The target was the HigA family addiction module antidote protein from Bacteroidota.

Target sequence: MTMFAPAHPGELIKETIEGLREETGNKLTLEEVASGLDISRKTLSAIINQKQGISPEMALKLAKAFNTSPNFWLSTRKL

Starting minibinder sequence: NSESLASAAMRYFRYIQEKVEEIIDKLEEIGSEDAAKKLAKIIRKIFKSPRRRRTFKLILEMKREEYREENPELSELIEALLEELEKLDEEE

Computed backbone of the complex, before any changes:
Amino acid sequence: MTMFAPAHPGELIKETIEGLREETGNKLTLEEVASGLDISRKTLSAIINQKQGISPEMALKLAKAFNTSPNFWLSTRKL
Amino acid sequence: NSESLASAAMRYFRYIQEKVEEIIDKLEEIGSEDAAKKLAKIIRKIFKSPRRRRTFKLILEMKREEYREENPELSELIEALLEELEKLDEEE
Repeated sequence: MTMFAPAHPGELIKETIEGLREETGNKLTLEEVASGLDISRKTLSAIINQKQGISPEMALKLAKAFNTSPNFWLSTRKL
Repeated sequence: NSESLASAAMRYFRYIQEKVEEIIDKLEEIGSEDAAKKLAKIIRKIFKSPRRRRTFKLILEMKREEYREENPELSELIEALLEELEKLDEEE
């Protein structure tokens, strides 16, 4: 019996974007975030909507942008 | 005020992540699950915004998984903290 679904990295990215929008009133777009991550908007949207997991290449880009380890982003992809 | 919005999003994340790291350091320092209940109440005082608390919990969940193999005792303490945070959210 599984008690909890583990957090998907896409949820964390989505919550970060929505949190910033809420606190500042800025209309941060997916295009702007994707540009800052050096990925396509389509890829970012797929991750946020949990349509795909985090590849090792993506983990490196996320780690650089968010100042984390790559493993931070990879540790949940198997769950 | 001309900072890119993407950079602002990363700073929002890093601020919350910094608080997660501080709490994890405290959990490790105390080394007992009894601390989880007290720390959960402190987190709710720091983060009155439900959205910031949800981001905090998501970062904690990812840290729990990151530590699961290399520091399972700390991972278990993080799990206890998540459980206490969930209990407090349900009481309100």

All structures and effects reported here were computationally predicted, not measured.

The first design combined Q17->R in binder helix 1 with L58->F in helix 3. In the starting binder, the initial baseline, Q17 grazed target F66, N67 and T68, and L58 lay against target E11, L12 and E15. In our computational screen, the pair was predicted to weaken binding greatly. R17 hydrogen-bonded to the backbone of target N67, and F58 added target A7. These gains did not explain the loss.

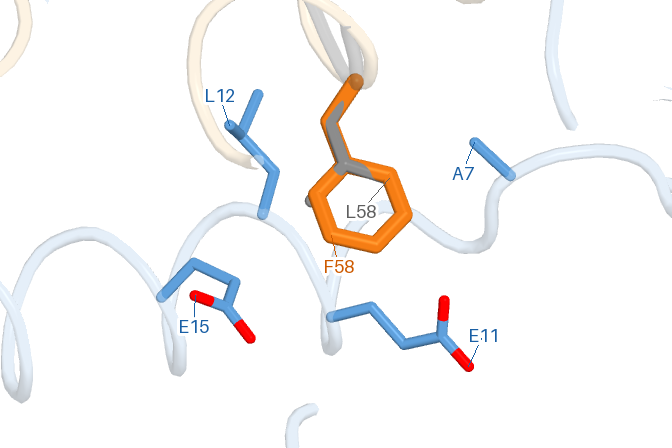
Binder L58->F with target A7, E11, L12 and E15, showing the old side chain in gray, the new in orange and target residues in blue. Throughout, dashed lines are the polar contacts of just the one model drawn; the description keeps to bonds found in a majority of the models.

L5->P replaced a helix 1 leucine that touched target N26, L28 and E32. With this mutation, binding was expected to persist essentially unchanged. P5 kept target L28 and E32 but lost N26. Proline usually disrupts helices, but may have been tolerated so near the start of the chain.

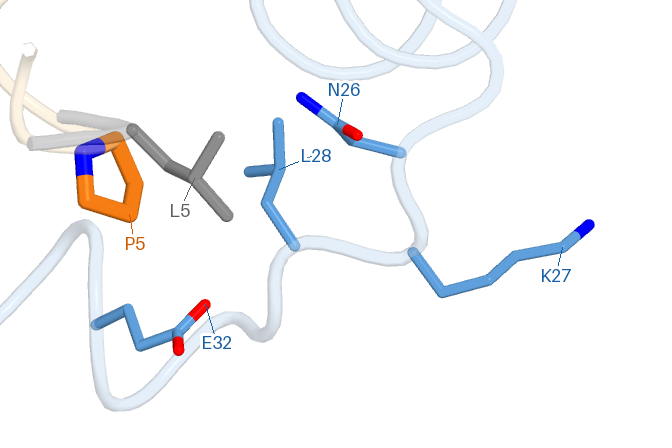
Binder L5->P beside target N26, K27, L28 and E32.

M10->F changed a helix 1 methionine resting on target A65 and F66. Upon this mutation, the complex was predicted to form much more readily. F10 kept both contacts and reached target G36 and L37, while binder A9 gained target L20 and binder R14 gained target F66. The broad, rigid ring probably covered this nonpolar patch more fully than methionine. This design became the baseline.

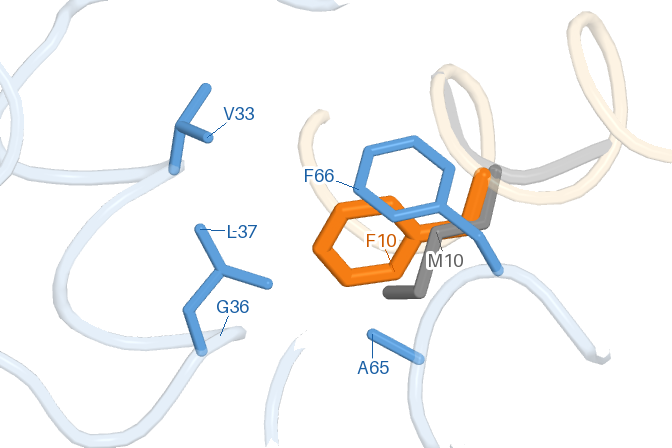
Binder M10->F with target V33, G36, L37, A65 and F66.

A9->L enlarged the neighboring alanine, which touched target L20. The mutation was predicted to leave binding about the same. L9 contacted target T16, I17, L20, L28 and V33, but binder R14 lost target A65 and F66, and binder M62 lost target L12. Gains and losses may have offset each other, and alanine was retained.

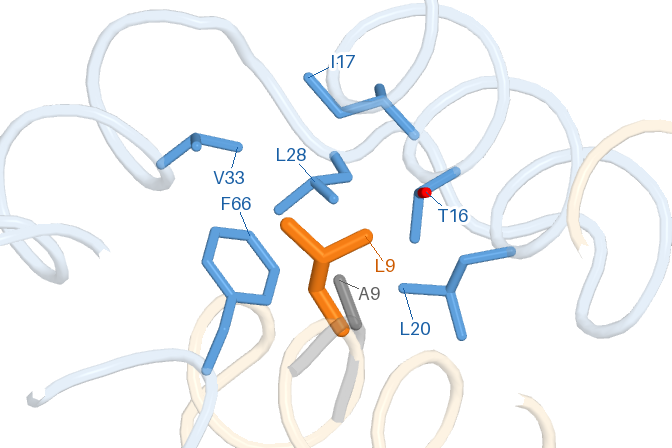
Binder A9->L among target T16, I17, L20, L28 and V33.

The next design paired A6->Q in helix 1 with I59->V in helix 3. A6 only skimmed target L28, E32 and V33, whereas I59 sat against target L12 and F72. With both applied, binding was expected to weaken sharply. Q6 met target E32 and V59 kept the same partners, but binder R14 lost its hydrogen bond to the target A65 backbone. Crowding by glutamine or looser packing by valine could have been responsible.

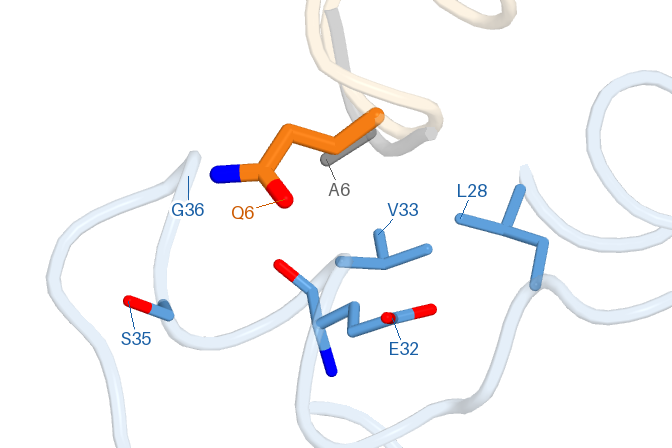
Binder A6->Q near target L28, E32 and V33.

M62->A shortened a helix 3 side chain that lay among target P9, L12, F72, W73 and T76. Upon this mutation, the modelled complex formed less readily. A62 reached only target F72, and binder F13 and I59 both lost target L12. Methionine likely filled a hydrophobic hollow that alanine was too small to occupy.

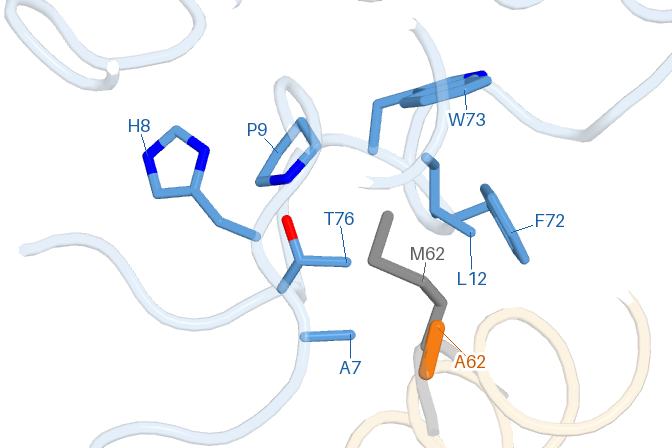
Binder M62->A with target P9, L12, F72, W73 and T76.

L5->I and F13->L were introduced together in helix 1, where L5 touched target N26 and L28, and F13 touched target L12, F66, T68 and F72. The screen predicted much weaker binding. I5 contacted only target E32, L13 lost target T68 and F72, and binder R14 again lost its bond to target A65. Since position 5 had tolerated proline, removing the ring from an aromatic cluster seemed the likelier cause, although it was not tested alone.

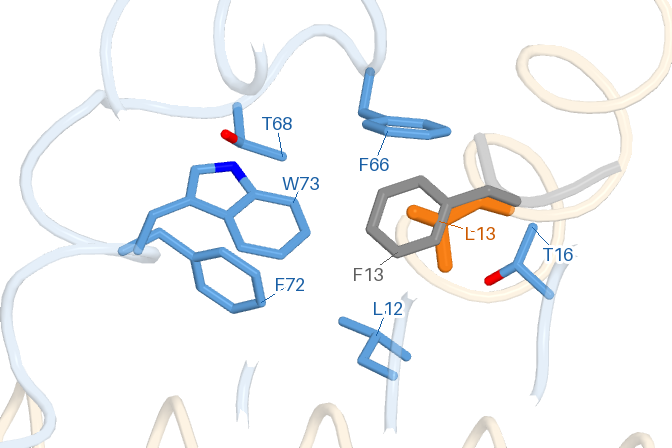
Binder F13->L with target L12, F66, T68 and F72.

Q17->H in helix 1 was combined with T55->V in helix 3. In the baseline, Q17 hydrogen-bonded to the backbone of target N67, and T55 made only glancing contact with target L12, E15 and T16. With these mutations, binding was expected to strengthen. H17 rested on target T68 and V55 on target E15, while binder F13 gained target W73 and binder R54 lost its salt bridge to target E15. Closer packing may have outweighed the lost polar interactions, though neither mutation could be credited separately. Both entered the baseline, joining F10.

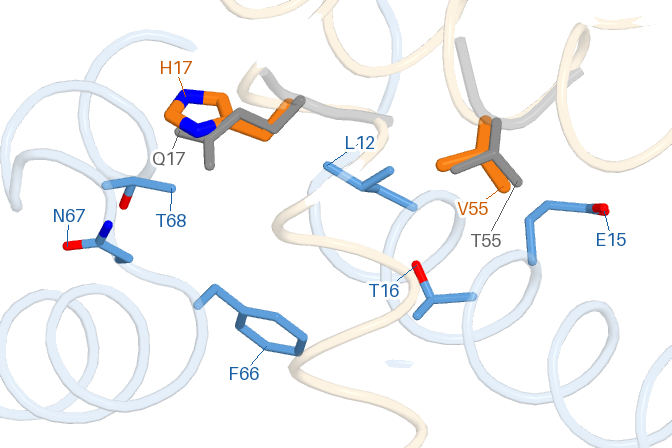
Binder Q17->H and T55->V with target L12, E15, T16, F66, N67 and T68.

R51->E and L58->P both fell in helix 3. R51 formed salt bridges with target E15, E18 and E22, and L58 lay on target E11, L12 and E15. Upon the double mutation, the complex was predicted to form far less readily. E51 lost those bridges and sat near the like-charged target E22 and E23, while P58 lost target E15. Binder R54 gained bridges to target E15 and E22, evidently without compensating. Charge repulsion and a proline within the helix were both plausible causes.

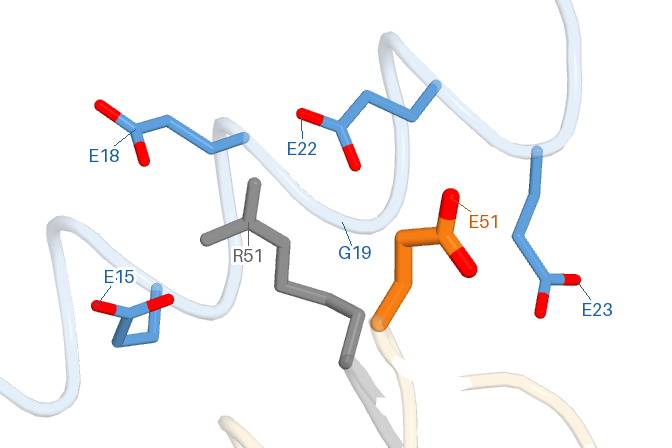
Binder R51->E facing target E15, E18, G19, E22 and E23.

E66->L replaced a helix 3 glutamate that hydrogen-bonded to target S69 and lay along target N71, F72 and S75. In the screen, it was predicted to leave binding roughly unchanged. L66 kept the packing without the hydrogen bond, and binder R54 regained its bridge to target E15. The hydrogen bond thus appeared dispensable when packing was preserved. The baseline kept E66.

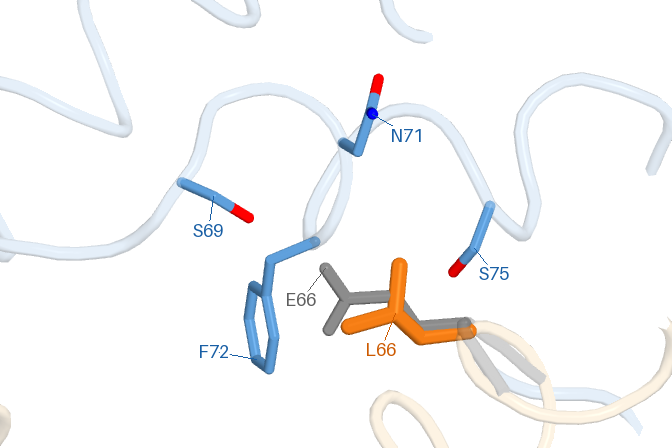
Binder E66->L beside target S69, N71, F72 and S75.

H17->N exchanged the helix 1 histidine that rested on target T68. With asparagine in place, binding was expected to hold at about the same level. N17 only brushed target N67 and T68, suggesting that histidine's packing contributed little. The earlier gain might therefore have come from V55 or from removing glutamine. H17 stayed in the baseline.

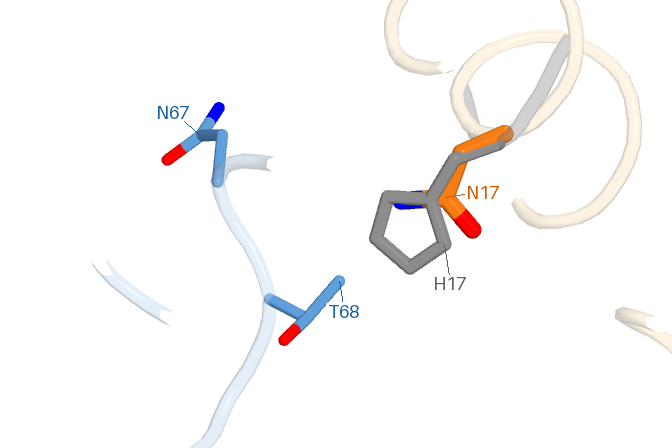
Binder H17->N next to target N67 and T68.

F10->M and H17->Q restored two starting residues in helix 1. F10 had covered target G36, L37, A65 and F66, and H17 had touched target T68. Upon these reversions, the modelled complex formed much less readily. M10 lost target G36, and Q17 again bonded to the target N67 backbone. Binder A9 also lost target L20, and binder F13 lost target T16 and W73. Together with the single mutations at both sites, this pointed to loss of the F10 ring as the probable main cause.

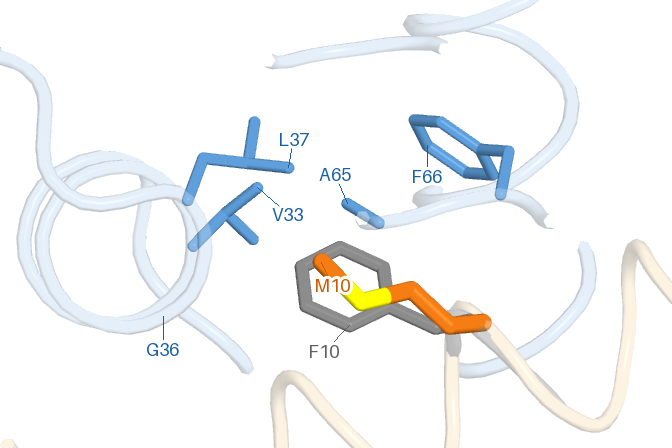
Binder F10->M with target V33, G36, L37, A65 and F66.

L5->P was then applied to the current baseline, where L5 contacted target N26 and L28. The screen predicted little change in binding. P5 retained only target N26, again suggesting that this end of helix 1 contributed little. The mutation was not carried forward.

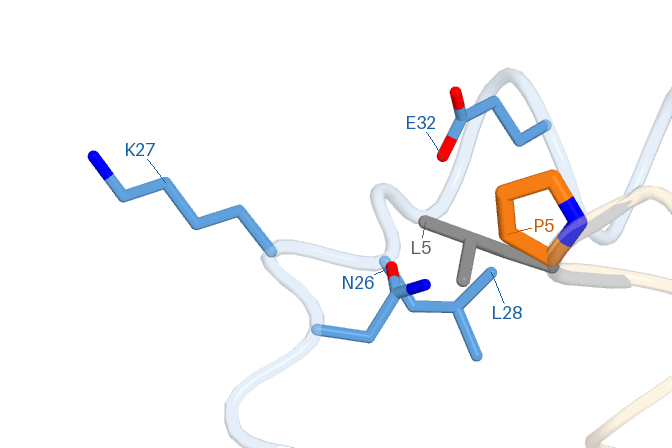
Binder L5->P near target N26, K27, L28 and E32.

F13->Y in helix 1 was paired with E66->Q in helix 3. F13 was surrounded by target L12, T16, F66, T68, F72 and W73, while E66 bonded to target S69 and touched target N71, F72 and S75. With both applied, binding was expected to weaken markedly. Y13 lost target T68, F72 and W73, and Q66 kept only target F72. The tyrosine hydroxyl may have fitted poorly in this largely nonpolar site, though the losses at position 66 could also have mattered.

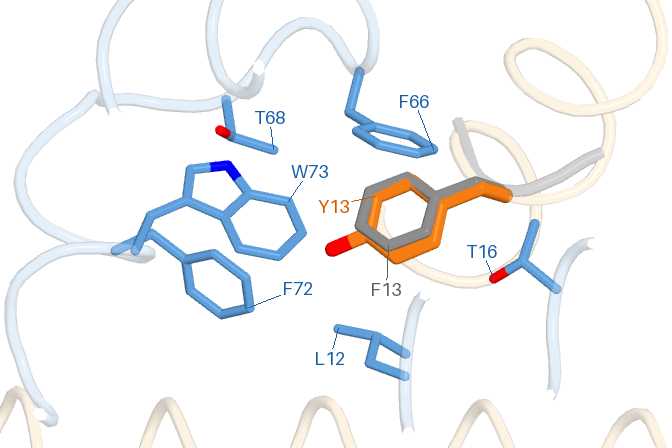
Binder F13->Y among target L12, T16, F66, T68, F72 and W73.

Another design combined A9->E, at the helix 1 contact with target L20, and E66->N, at the helix 3 contact with target S69, N71, F72 and S75. Upon these mutations, the complex was predicted to form less readily. E9 contacted target T16, I17, L20, L28 and F66, and N66 traded target S69 and N71 for hydrogen bonds to target S75 and the F72 backbone. Placing a charge among hydrophobic residues was a likely cost, but the two effects were not separated.

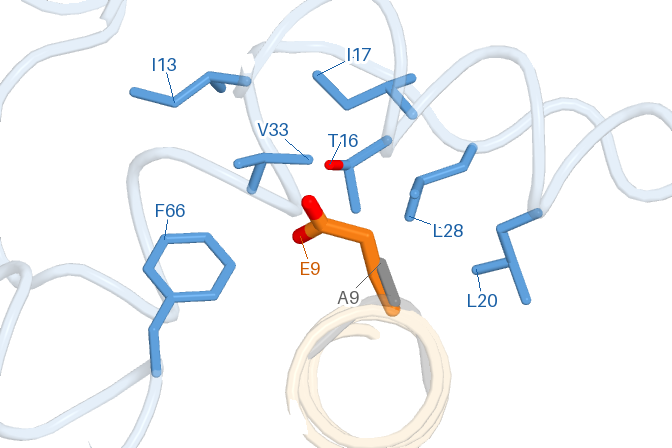
Binder A9->E with target T16, I17, L20, L28 and F66.

A9->L was also tested on this baseline, where the helix 1 alanine still touched target L20. In our computational screen, it was predicted to leave binding essentially unchanged. L9 again reached target T16, I17, L20, L28 and V33, while binder E65 lost target T76. Binder R14 kept its partners this time, so the contacts did not clearly explain the lack of benefit. Alanine was kept.

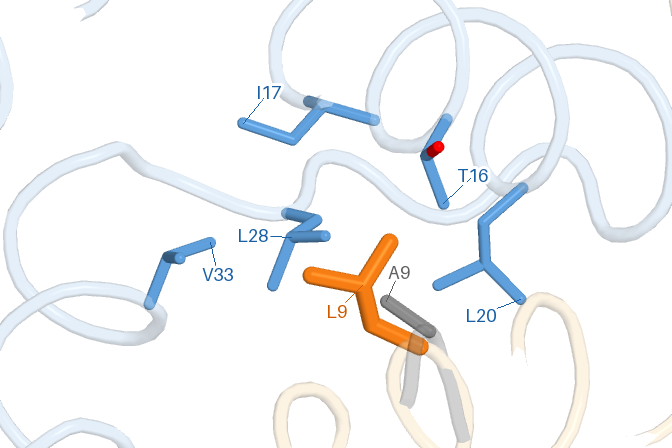
Binder A9->L beside target T16, I17, L20, L28 and V33.

The best design overall carried M10->F, Q17->H and T55->V. It was predicted to bind far better than the starting binder, with a confidently modelled interface.

Final sequence: NSESLASAAFRYFRYIHEKVEEIIDKLEEIGSEDAAKKLAKIIRKIFKSPRRRRVFKLILEMKREEYREENPELSELIEALLEELEKLDEEE

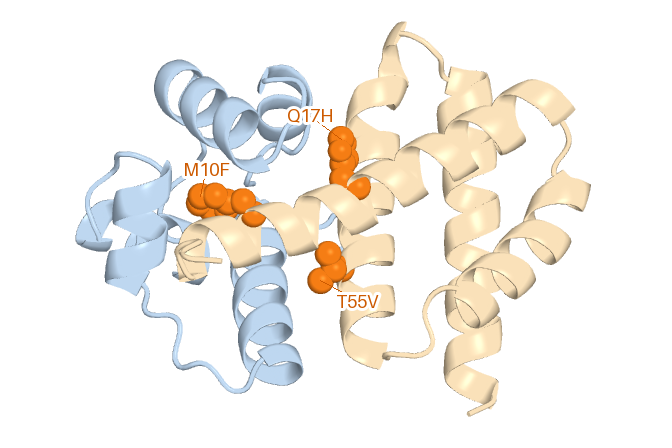
The final complex, with the target in pale blue, the binder in pale orange and side chains that differ from the start as orange spheres.

Overall, the predictions favored large nonpolar side chains on binder helices 1 and 3: phenylalanine at position 10 against target G36, L37, A65 and F66, and a long methionine at 62 against target P9, L12, F72 and W73. Less directly, paired mutations supported keeping binder F13 among the target's aromatic residues, L58 and I59 over target L12, and a positive R51 opposite target E15, E18 and E22. Binder H17 and V55 were favored as a pair, with asparagine about as good at 17. Proline at 5 and leucine at 9 or 66 were tolerated without benefit, so extra contacts alone did not ensure better predicted binding. The predictions argued against alanine at 62 and, on the evidence of double mutants only, against leucine or tyrosine at 13, negative charge at 9 or 51, and proline at 58.